# Binding a charged, partly aromatic sheet on a DUF5680 protein

How can a small helical protein grip a surface where greasy rings lie among long, charged side chains? The rings favor burial, while the charges need water or a polar partner. This was the problem posed by a DUF5680 domain-containing protein from the unclassified Parcubacteria group, whose site mixed phenylalanines with lysines and arginines across strands and adjoining loops.

Target sequence: MSTSQLNKFLVKAKISTYASSGESEEKLFPDGSKEFEFRKKELKYRDRYFGFNPFLGQEVVFQKGKIVWGMNYYSEIISKIIPPKQVYQFLQRALKKIPDGKPFRGPRRFKKDNFQYFNEVKGVVEKFEGEEKIFYKRKLIYRLIYHGGVVMEFFS

Starting minibinder: QASPGETKEDYLRRMREALEAGDFKALLEIADRKVARFSEPDVDEEVKERALEAAKNSDSPEAVGELVEFVDAYGDDEHMKRLREIVKAWLAR

In silico complex, binder last:
Amino acid sequence: MSTSQLNKFLVKAKISTYASSGESEEKLFPDGSKEFEFRKKELKYRDRYFGFNPFLGQEVVFQKGKIVWGMNYYSEIISKIIPPKQVYQFLQRALKKIPDGKPFRGPRRFKKDNFQYFNEVKGVVEKFEGEEKIFYKRKLIYRLIYHGGVVMEFFS
Amino acid sequence: QASPGETKEDYLRRMREALEAGDFKALLEIADRKVARFSEPDVDEEVKERALEAAKNSDSPEAVGELVEFVDAYGDDEHMKRLREIVKAWLAR
């Protein structure tokens, strides 16, 4: 699978996940985790996470049932001046702006009203790390760290 | 306790260098990294003022577009008002 194919698939999968707002396609497990899936041809994307605040989770891609890519993440709402629901609503708006070619989280920047979203990533889809932050009236209120890349299932 | 070469003054110097070079994509990238490093979503007033001046003096649509992106990201309402007037005057040429 080429880098271009992976990027295109990830952007479609993440938009599909974010657009559903989670409830219509979200699966709840007995351990309290929640999961989204997106499939296209031989590719399957899975995003599974635990908690509300903080939360942690993992995105993975399978090709013909074999893992080929993954991303881990951990987040925290740092300030309680804004209700978590409003923070997550703004976050969802930012994540829907995911750019082609960099399918990690949201765009480098997005702002609306008194909220500002920033996303800094180092690397490329094959190996990366990054951090997204939300500010309200210039105060940091949310952060999420992430890292991942291609995964090899075979020996060597 | 900033690492050597990663102080706020280092980022300001690098933004000044980007402005001097007319490299406005680099300007924006450096500002974004400063936000990531210090968790402060603003840049020095000098940089914003020089970005507005650069937009006023530019003949390049690409450069003006990059500077609009910078001011939209890091300017306040007053910077944006001034930028709109600069762009309006630029388009009237």

All structures and outcomes here were computed, and no affinity was measured. The binder had 93 residues, so every residue numbered above 100 belongs to the target, and all others named belong to the binder. Each candidate was made from the baseline, the best design up to that point, and compared with it.

## 1. S39->G + A73->G

Loop residue S39 hydrogen-bonded to target K133 and lay against F135, while A73 in helix 4 only grazed R109, K111 and Q116. Grafting both glycines onto the baseline loosened its predicted grip.

The candidate could not be placed reliably and was dropped. Losing the serine hydroxyl or making the backbone more flexible may have been responsible.

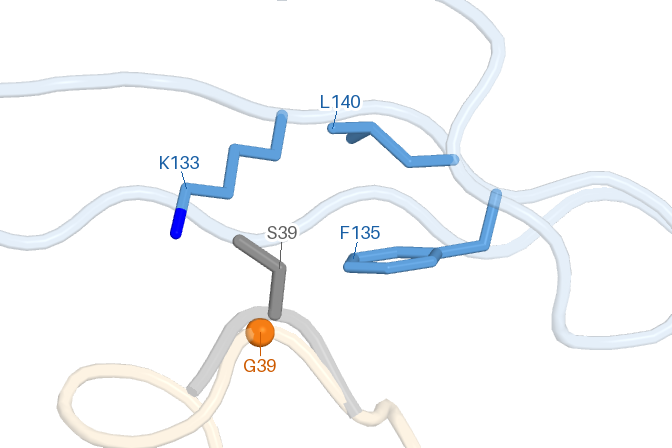
S39->G is shown with target K133, F135 and L140, with the old side chain gray, the new one orange and target residues blue. The close-ups each come from a single predicted structure, whose polar contacts are dashed; the description keeps to bonds found in a majority of the models.

## 2. R33->Q + V35->L

In helix 2, R33 brushed target E120, and V35 rested on F118 and F135. With both mutations in place, the binder was predicted to bind about as well, and the baseline stayed.

L35 covered the same rings and added a backbone hydrogen bond to K133, while Q33 made no lasting contact. Position 35 apparently tolerated another branched hydrophobic residue.

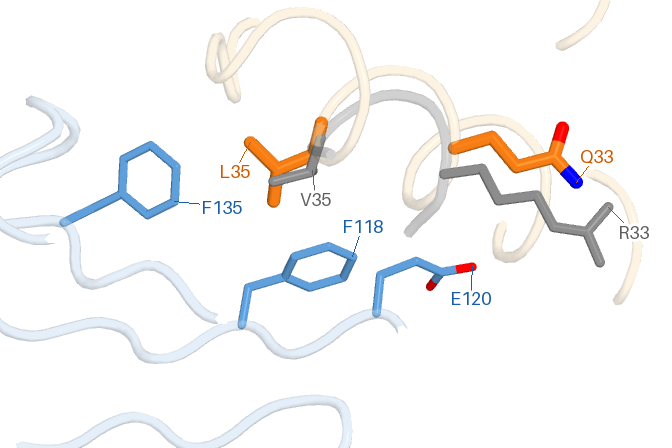
R33->Q + V35->L is shown beside target F118, E120 and F135.

## 3. R33->N + S39->F

R33 lay at the fringe near E120, and S39 supplied a hydrogen bond to K133. These mutations were expected to lower affinity and were discarded.

No dependable binding geometry emerged. Phenylalanine cannot replace serine's side-chain hydrogen bond, though asparagine might also have weakened helix 2.

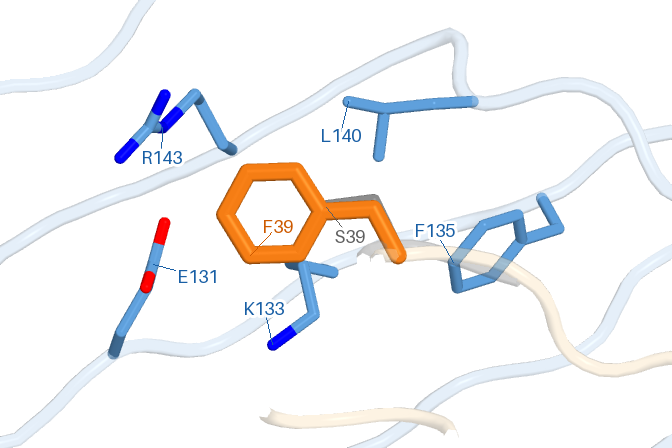
S39->F is shown among target E131, K133, F135, L140 and R143.

## 4. Y74->F

Y74 in helix 4 leaned on target F118. Removing its hydroxyl brought essentially no change in modelled engagement, so tyrosine was retained.

F74 still met F118 and also reached R109, while binder L28 lost its contact with R109. The hydroxyl seemed dispensable in this setting.

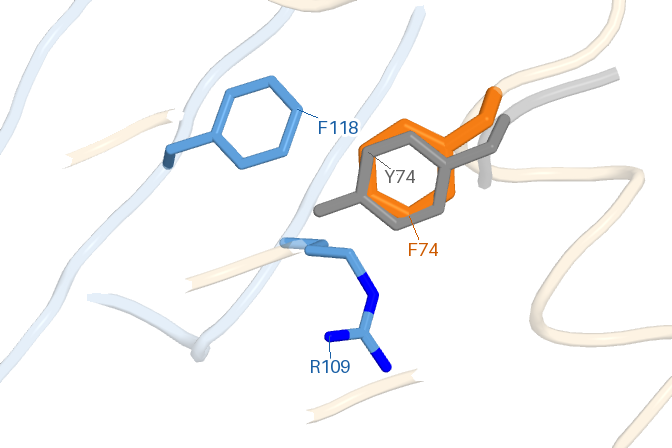
Y74->F is shown with target R109 and F118.

## 5. S39->N

S39 touched both the charged K133 and the aromatic F135. Grafting asparagine onto the baseline improved its predicted grip, and the mutation was carried forward.

N39 preserved both interactions. Elsewhere, P41 gained contact with Q116, and the G75 backbone hydrogen-bonded to K111. The slightly longer polar side chain may have held K133 while letting the binder settle more favorably.

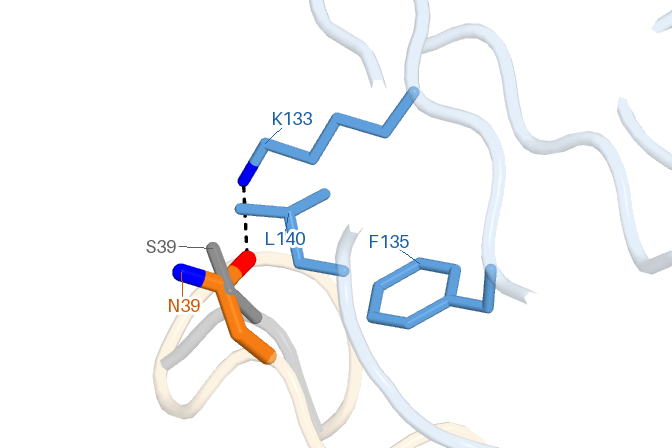
S39->N is shown beside target K133, F135 and L140.

## 6. L28->K + E69->A

Both residues engaged target R109, L28 by packing from helix 2 and E69 through a salt bridge from helix 4. With these mutations in place, predicted binding was far worse, and the baseline stood.

The candidate's position on the target was uncertain. Removing a negative partner while adding a positive neighbor probably made the surroundings of R109 unfavorable.

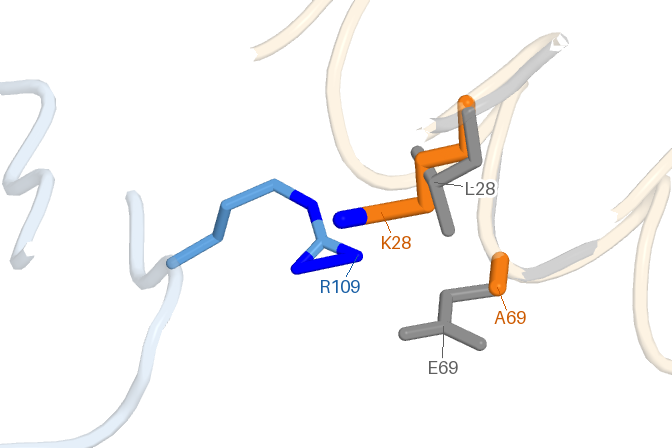
L28->K + E69->A is laid onto the baseline's pose beside target R109.

## 7. A73->L

A73 made only glancing contact with R109, K111 and Q116. Leucine there was expected to lower affinity sharply and was rejected.

There was no trustworthy complex to inspect. One possibility was that leucine's branched shape fitted poorly against this stretch of strand.

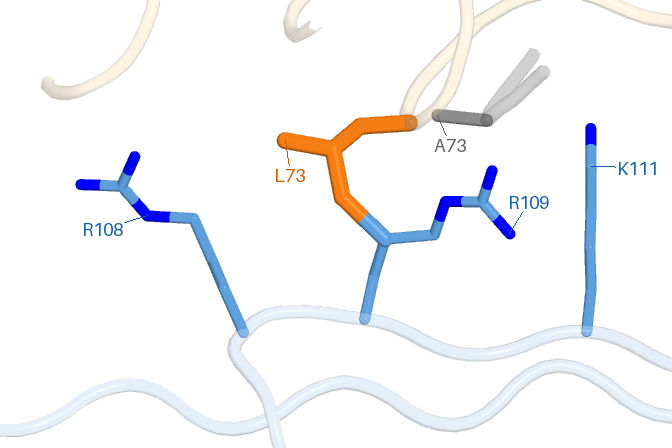
A73->L is shown near target R108, R109 and K111.

## 8. A73->K + G75->E

A73 sat close to R109 and K111, and loop residue G75 bonded to K111 through its backbone. The outcome for modelled engagement was a large loss, and neither mutation was kept.

No clear arrangement was found. Lysine may have been repelled by the target's positive charges, but its effect could not be separated from that of replacing glycine.

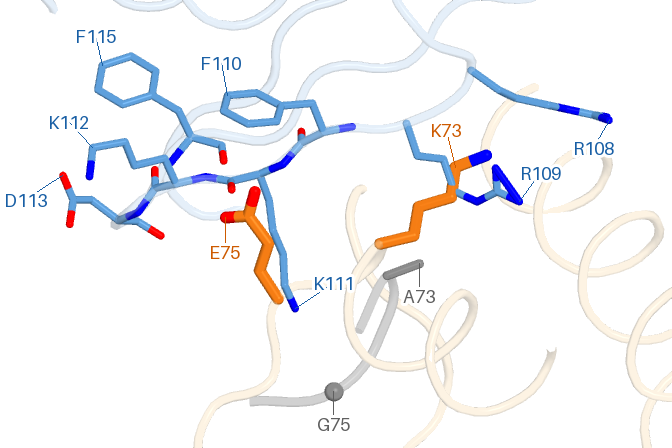
A73->K + G75->E is overlaid on the baseline's pose near target R108, R109, F110, K111 and K112.

## 9. P41->H

Loop residue P41 nestled against Q116, F118, F135 and R138, with a backbone hydrogen bond to Q116. Putting histidine into the baseline greatly loosened its predicted grip, so proline stayed.

The candidate found no convincing placement. A polar ring may have suited this partly aromatic patch less well than an aliphatic side chain.

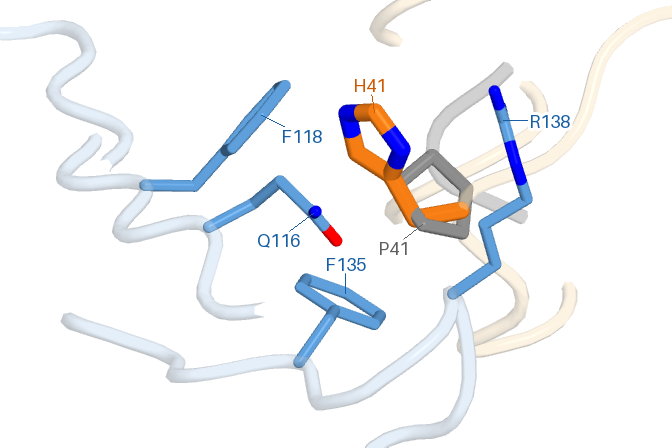
P41->H is shown among target Q116, F118, F135 and R138.

## 10. P41->I + A73->F

P41 occupied the patch around F118 and F135, whereas A73 scarcely reached the target. With both mutations in place, the binder was predicted to bind better and became the baseline.

F73 lay across R109, F110, K111 and Q116 and made a backbone hydrogen bond to Q116. I41 touched F135 and R138. The backbones of Y74 and G75 gained bonds to R138, and D32 reached F118, although some packing disappeared, including Y74 against F118. A flat ring plausibly fitted the strand in a way leucine could not, but this pair did not isolate either mutation.

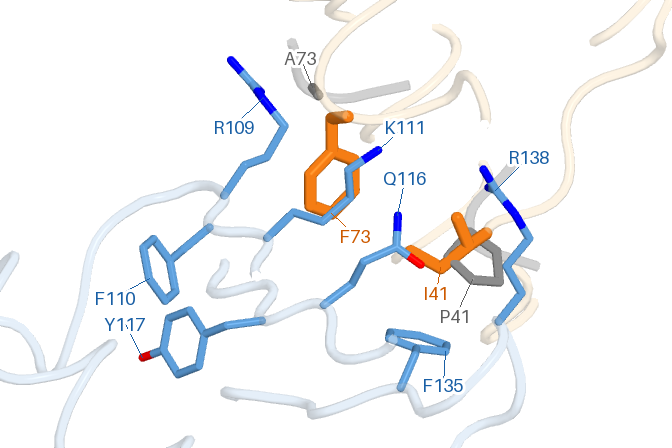
P41->I + A73->F is shown with target R109, F110, K111, Q116, Y117, F135 and R138.

## 11. L28->M + F73->T

L28 touched R109, and F73 spanned R109, F110, K111 and Q116. These mutations were expected to lower affinity and were set aside.

M28 still met R109. T73 made backbone bonds to Q116 and R138 and touched F118, but the ring's broad packing was gone, as was the G75 bond to K111. New contacts, including a D72 salt bridge to K111, apparently did not compensate.

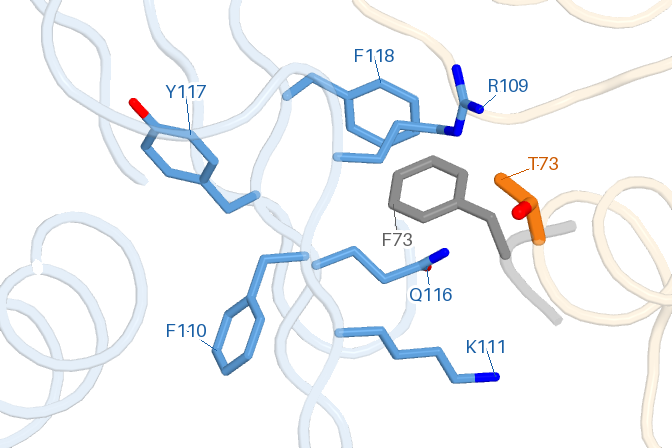
F73->T is shown beside target R109, F110, K111, Q116 and F118.

## 12. V35->I + G75->D

V35 covered F118 and F135, while the G75 backbone bonded to K111 and R138. The computed outcome for engagement was no appreciable change, leaving the baseline in place.

Both new residues preserved those interactions, which probably explained the tie. Elsewhere, F73 gained Y117, I41 lost R138, and binder K48 approached the like charge of R138.

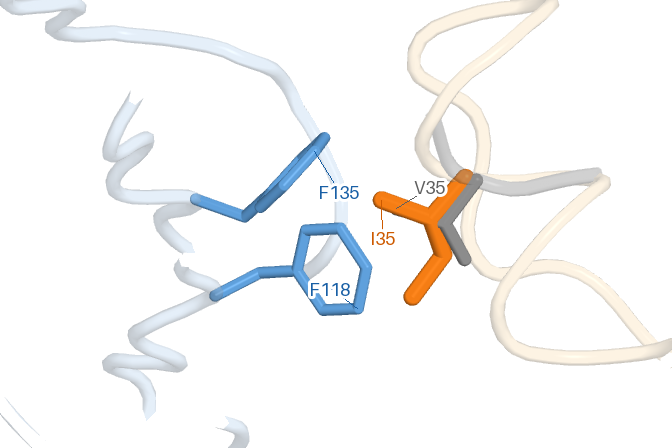
V35->I is shown against target F118 and F135.

## 13. L28->I + F73->I

L28 and F73 both pressed against R109, with the ring extending to Q116. Grafting isoleucine into both positions severely loosened the predicted grip, and the candidate was dropped.

Its contacts could not be assigned reliably. Isoleucine branches near the backbone and lacks a flat face, so it may have disturbed either helix or failed to replace the ring.

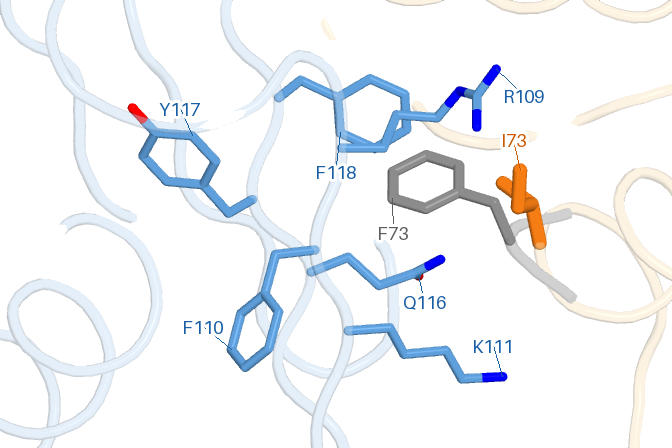
F73->I is shown with target R109, F110, K111, Q116 and Y117.

## 14. N39->Q

N39 hydrogen-bonded to K133 and packed against K133 and L140. With glutamine in place, the binder was predicted to bind worse, so asparagine remained.

Q39 retained only L140, although the V35 backbone picked up a bond to K133. The extra methylene probably carried the amide out of position, suggesting that reach mattered as well as polarity.

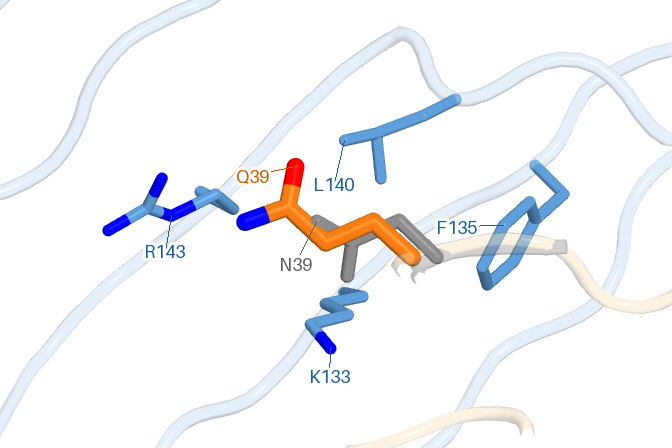
N39->Q is shown among target K133, F135, L140 and R143.

## 15. Y74->N

In this baseline, Y74 engaged R138 through its backbone. Asparagine there was expected to lower affinity and was not adopted.

N74 kept that bond, and I41 gained another to R138, so the contacts did not explain the loss. Since phenylalanine had been tolerated earlier, the ring might have supported the binder's own structure.

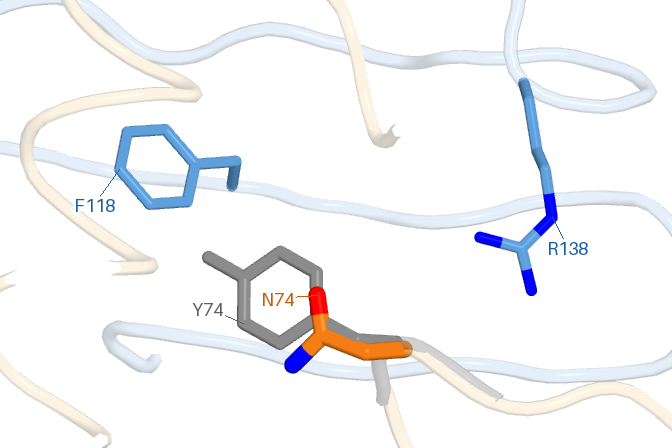
Y74->N is shown near target F118 and R138.

## 16. V35->M + A36->R

V35 rested on F118 and F135, while its helix 2 neighbor A36 touched F118 and bonded to K133 through its backbone. The outcome for predicted engagement was a loss, and the baseline held.

Those contacts survived, and R36 formed a salt bridge with E120, but it also approached positive K122. D32 lost its packing against R109, and G75 its bond to K111. Repulsion or added bulk may have outweighed the gains.

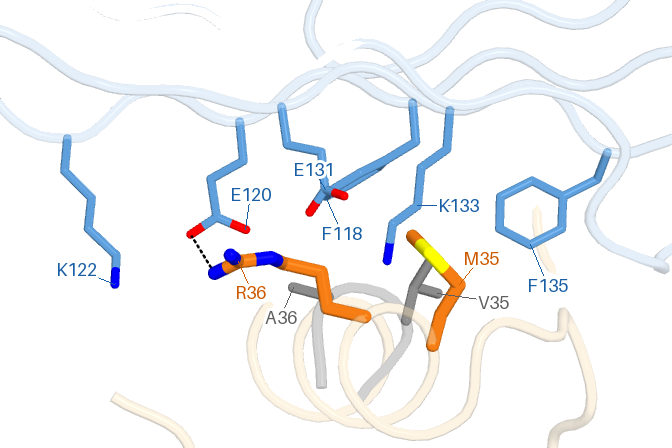
V35->M + A36->R is shown with target F118, E120, K122, K133 and F135.

## 17. D32->E + F73->D

D32 in helix 2 formed salt bridges with R108 and R109 and touched F118, while F73 covered the neighboring strand surface. Grafting in both mutations greatly weakened the predicted grip, and neither was retained.

No reliable complex resulted. Negative charge alone seemed insufficient on this positive surface: aspartate removed the ring, and the longer glutamate may have misaligned the salt bridges.

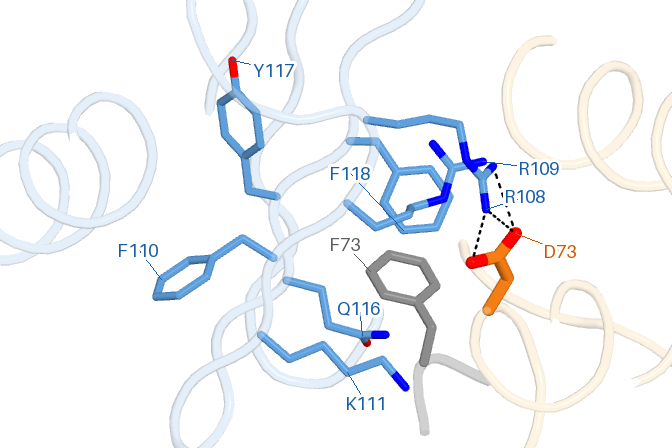
F73->D is shown beside target R108, R109, F110, K111 and Q116.

## 18. I41->P + M80->E

I41 touched F135 and R138, whereas M80 in helix 5 had no persistent target contact. With both mutations in place, the binder was predicted to bind better, and both were kept.

The restored proline regained Q116, and E80 formed a salt bridge with K111. D76 also paired with R138, D42 packed against that arginine, and F73 reached Y117. Added charge pairing and a better-seated loop could each have contributed.

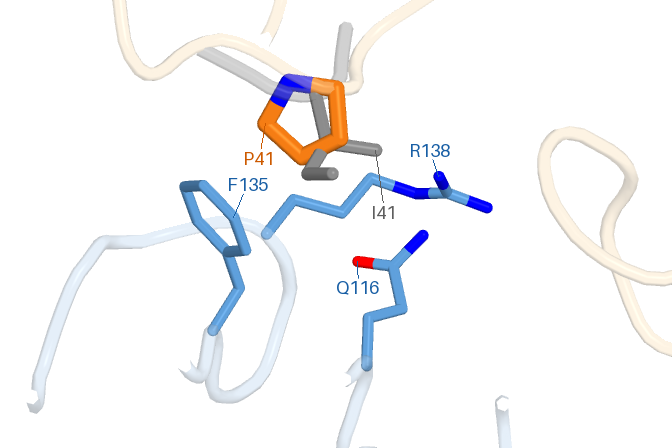
I41->P is shown with target Q116, F135 and R138.

## What the predictions favored

Candidate 18 was the best overall, with far better predicted binding than the start. Its net mutations were S39->N + A73->F + M80->E, and its interface was modelled with confidence.

Final sequence: QASPGETKEDYLRRMREALEAGDFKALLEIADRKVARFNEPDVDEEVKERALEAAKNSDSPEAVGELVEFVDFYGDDEHEKRLREIVKAWLAR

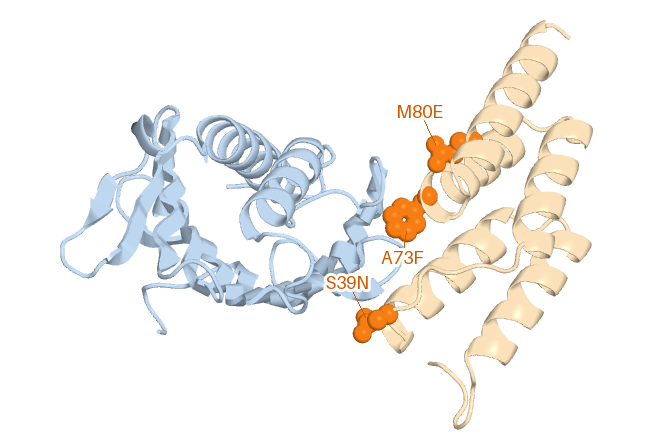
The final complex is shown with the target pale blue, the binder pale orange and side chains that differ from the start as orange spheres.

The predictions favored a nonpolar center: a flat aromatic ring at binder position 73, valine or a similar branched residue at 35 over target F118 and F135, a small residue at 36, and proline or possibly isoleucine at 41. Asparagine at 39 offered the best reach to K133, and an aromatic residue was preferred at 74.

Around that center, the favored design met the target's positive charges with well-placed acids: D32 at R108 and R109, E69 at R109 alongside the packing of L28, D42 and D76 at R138, and E80 at K111. Backbone hydrogen bonds from positions 73 to 75 completed the interface.

The predictions disfavored leucine at 73, histidine at 41, glutamine at 39 and asparagine at 74. Less certainly, because those mutations came in pairs, they also argued against giving up the ring at 73 or placing positive side chains at 28, 36 or 73, beside the target's own lysines and arginines.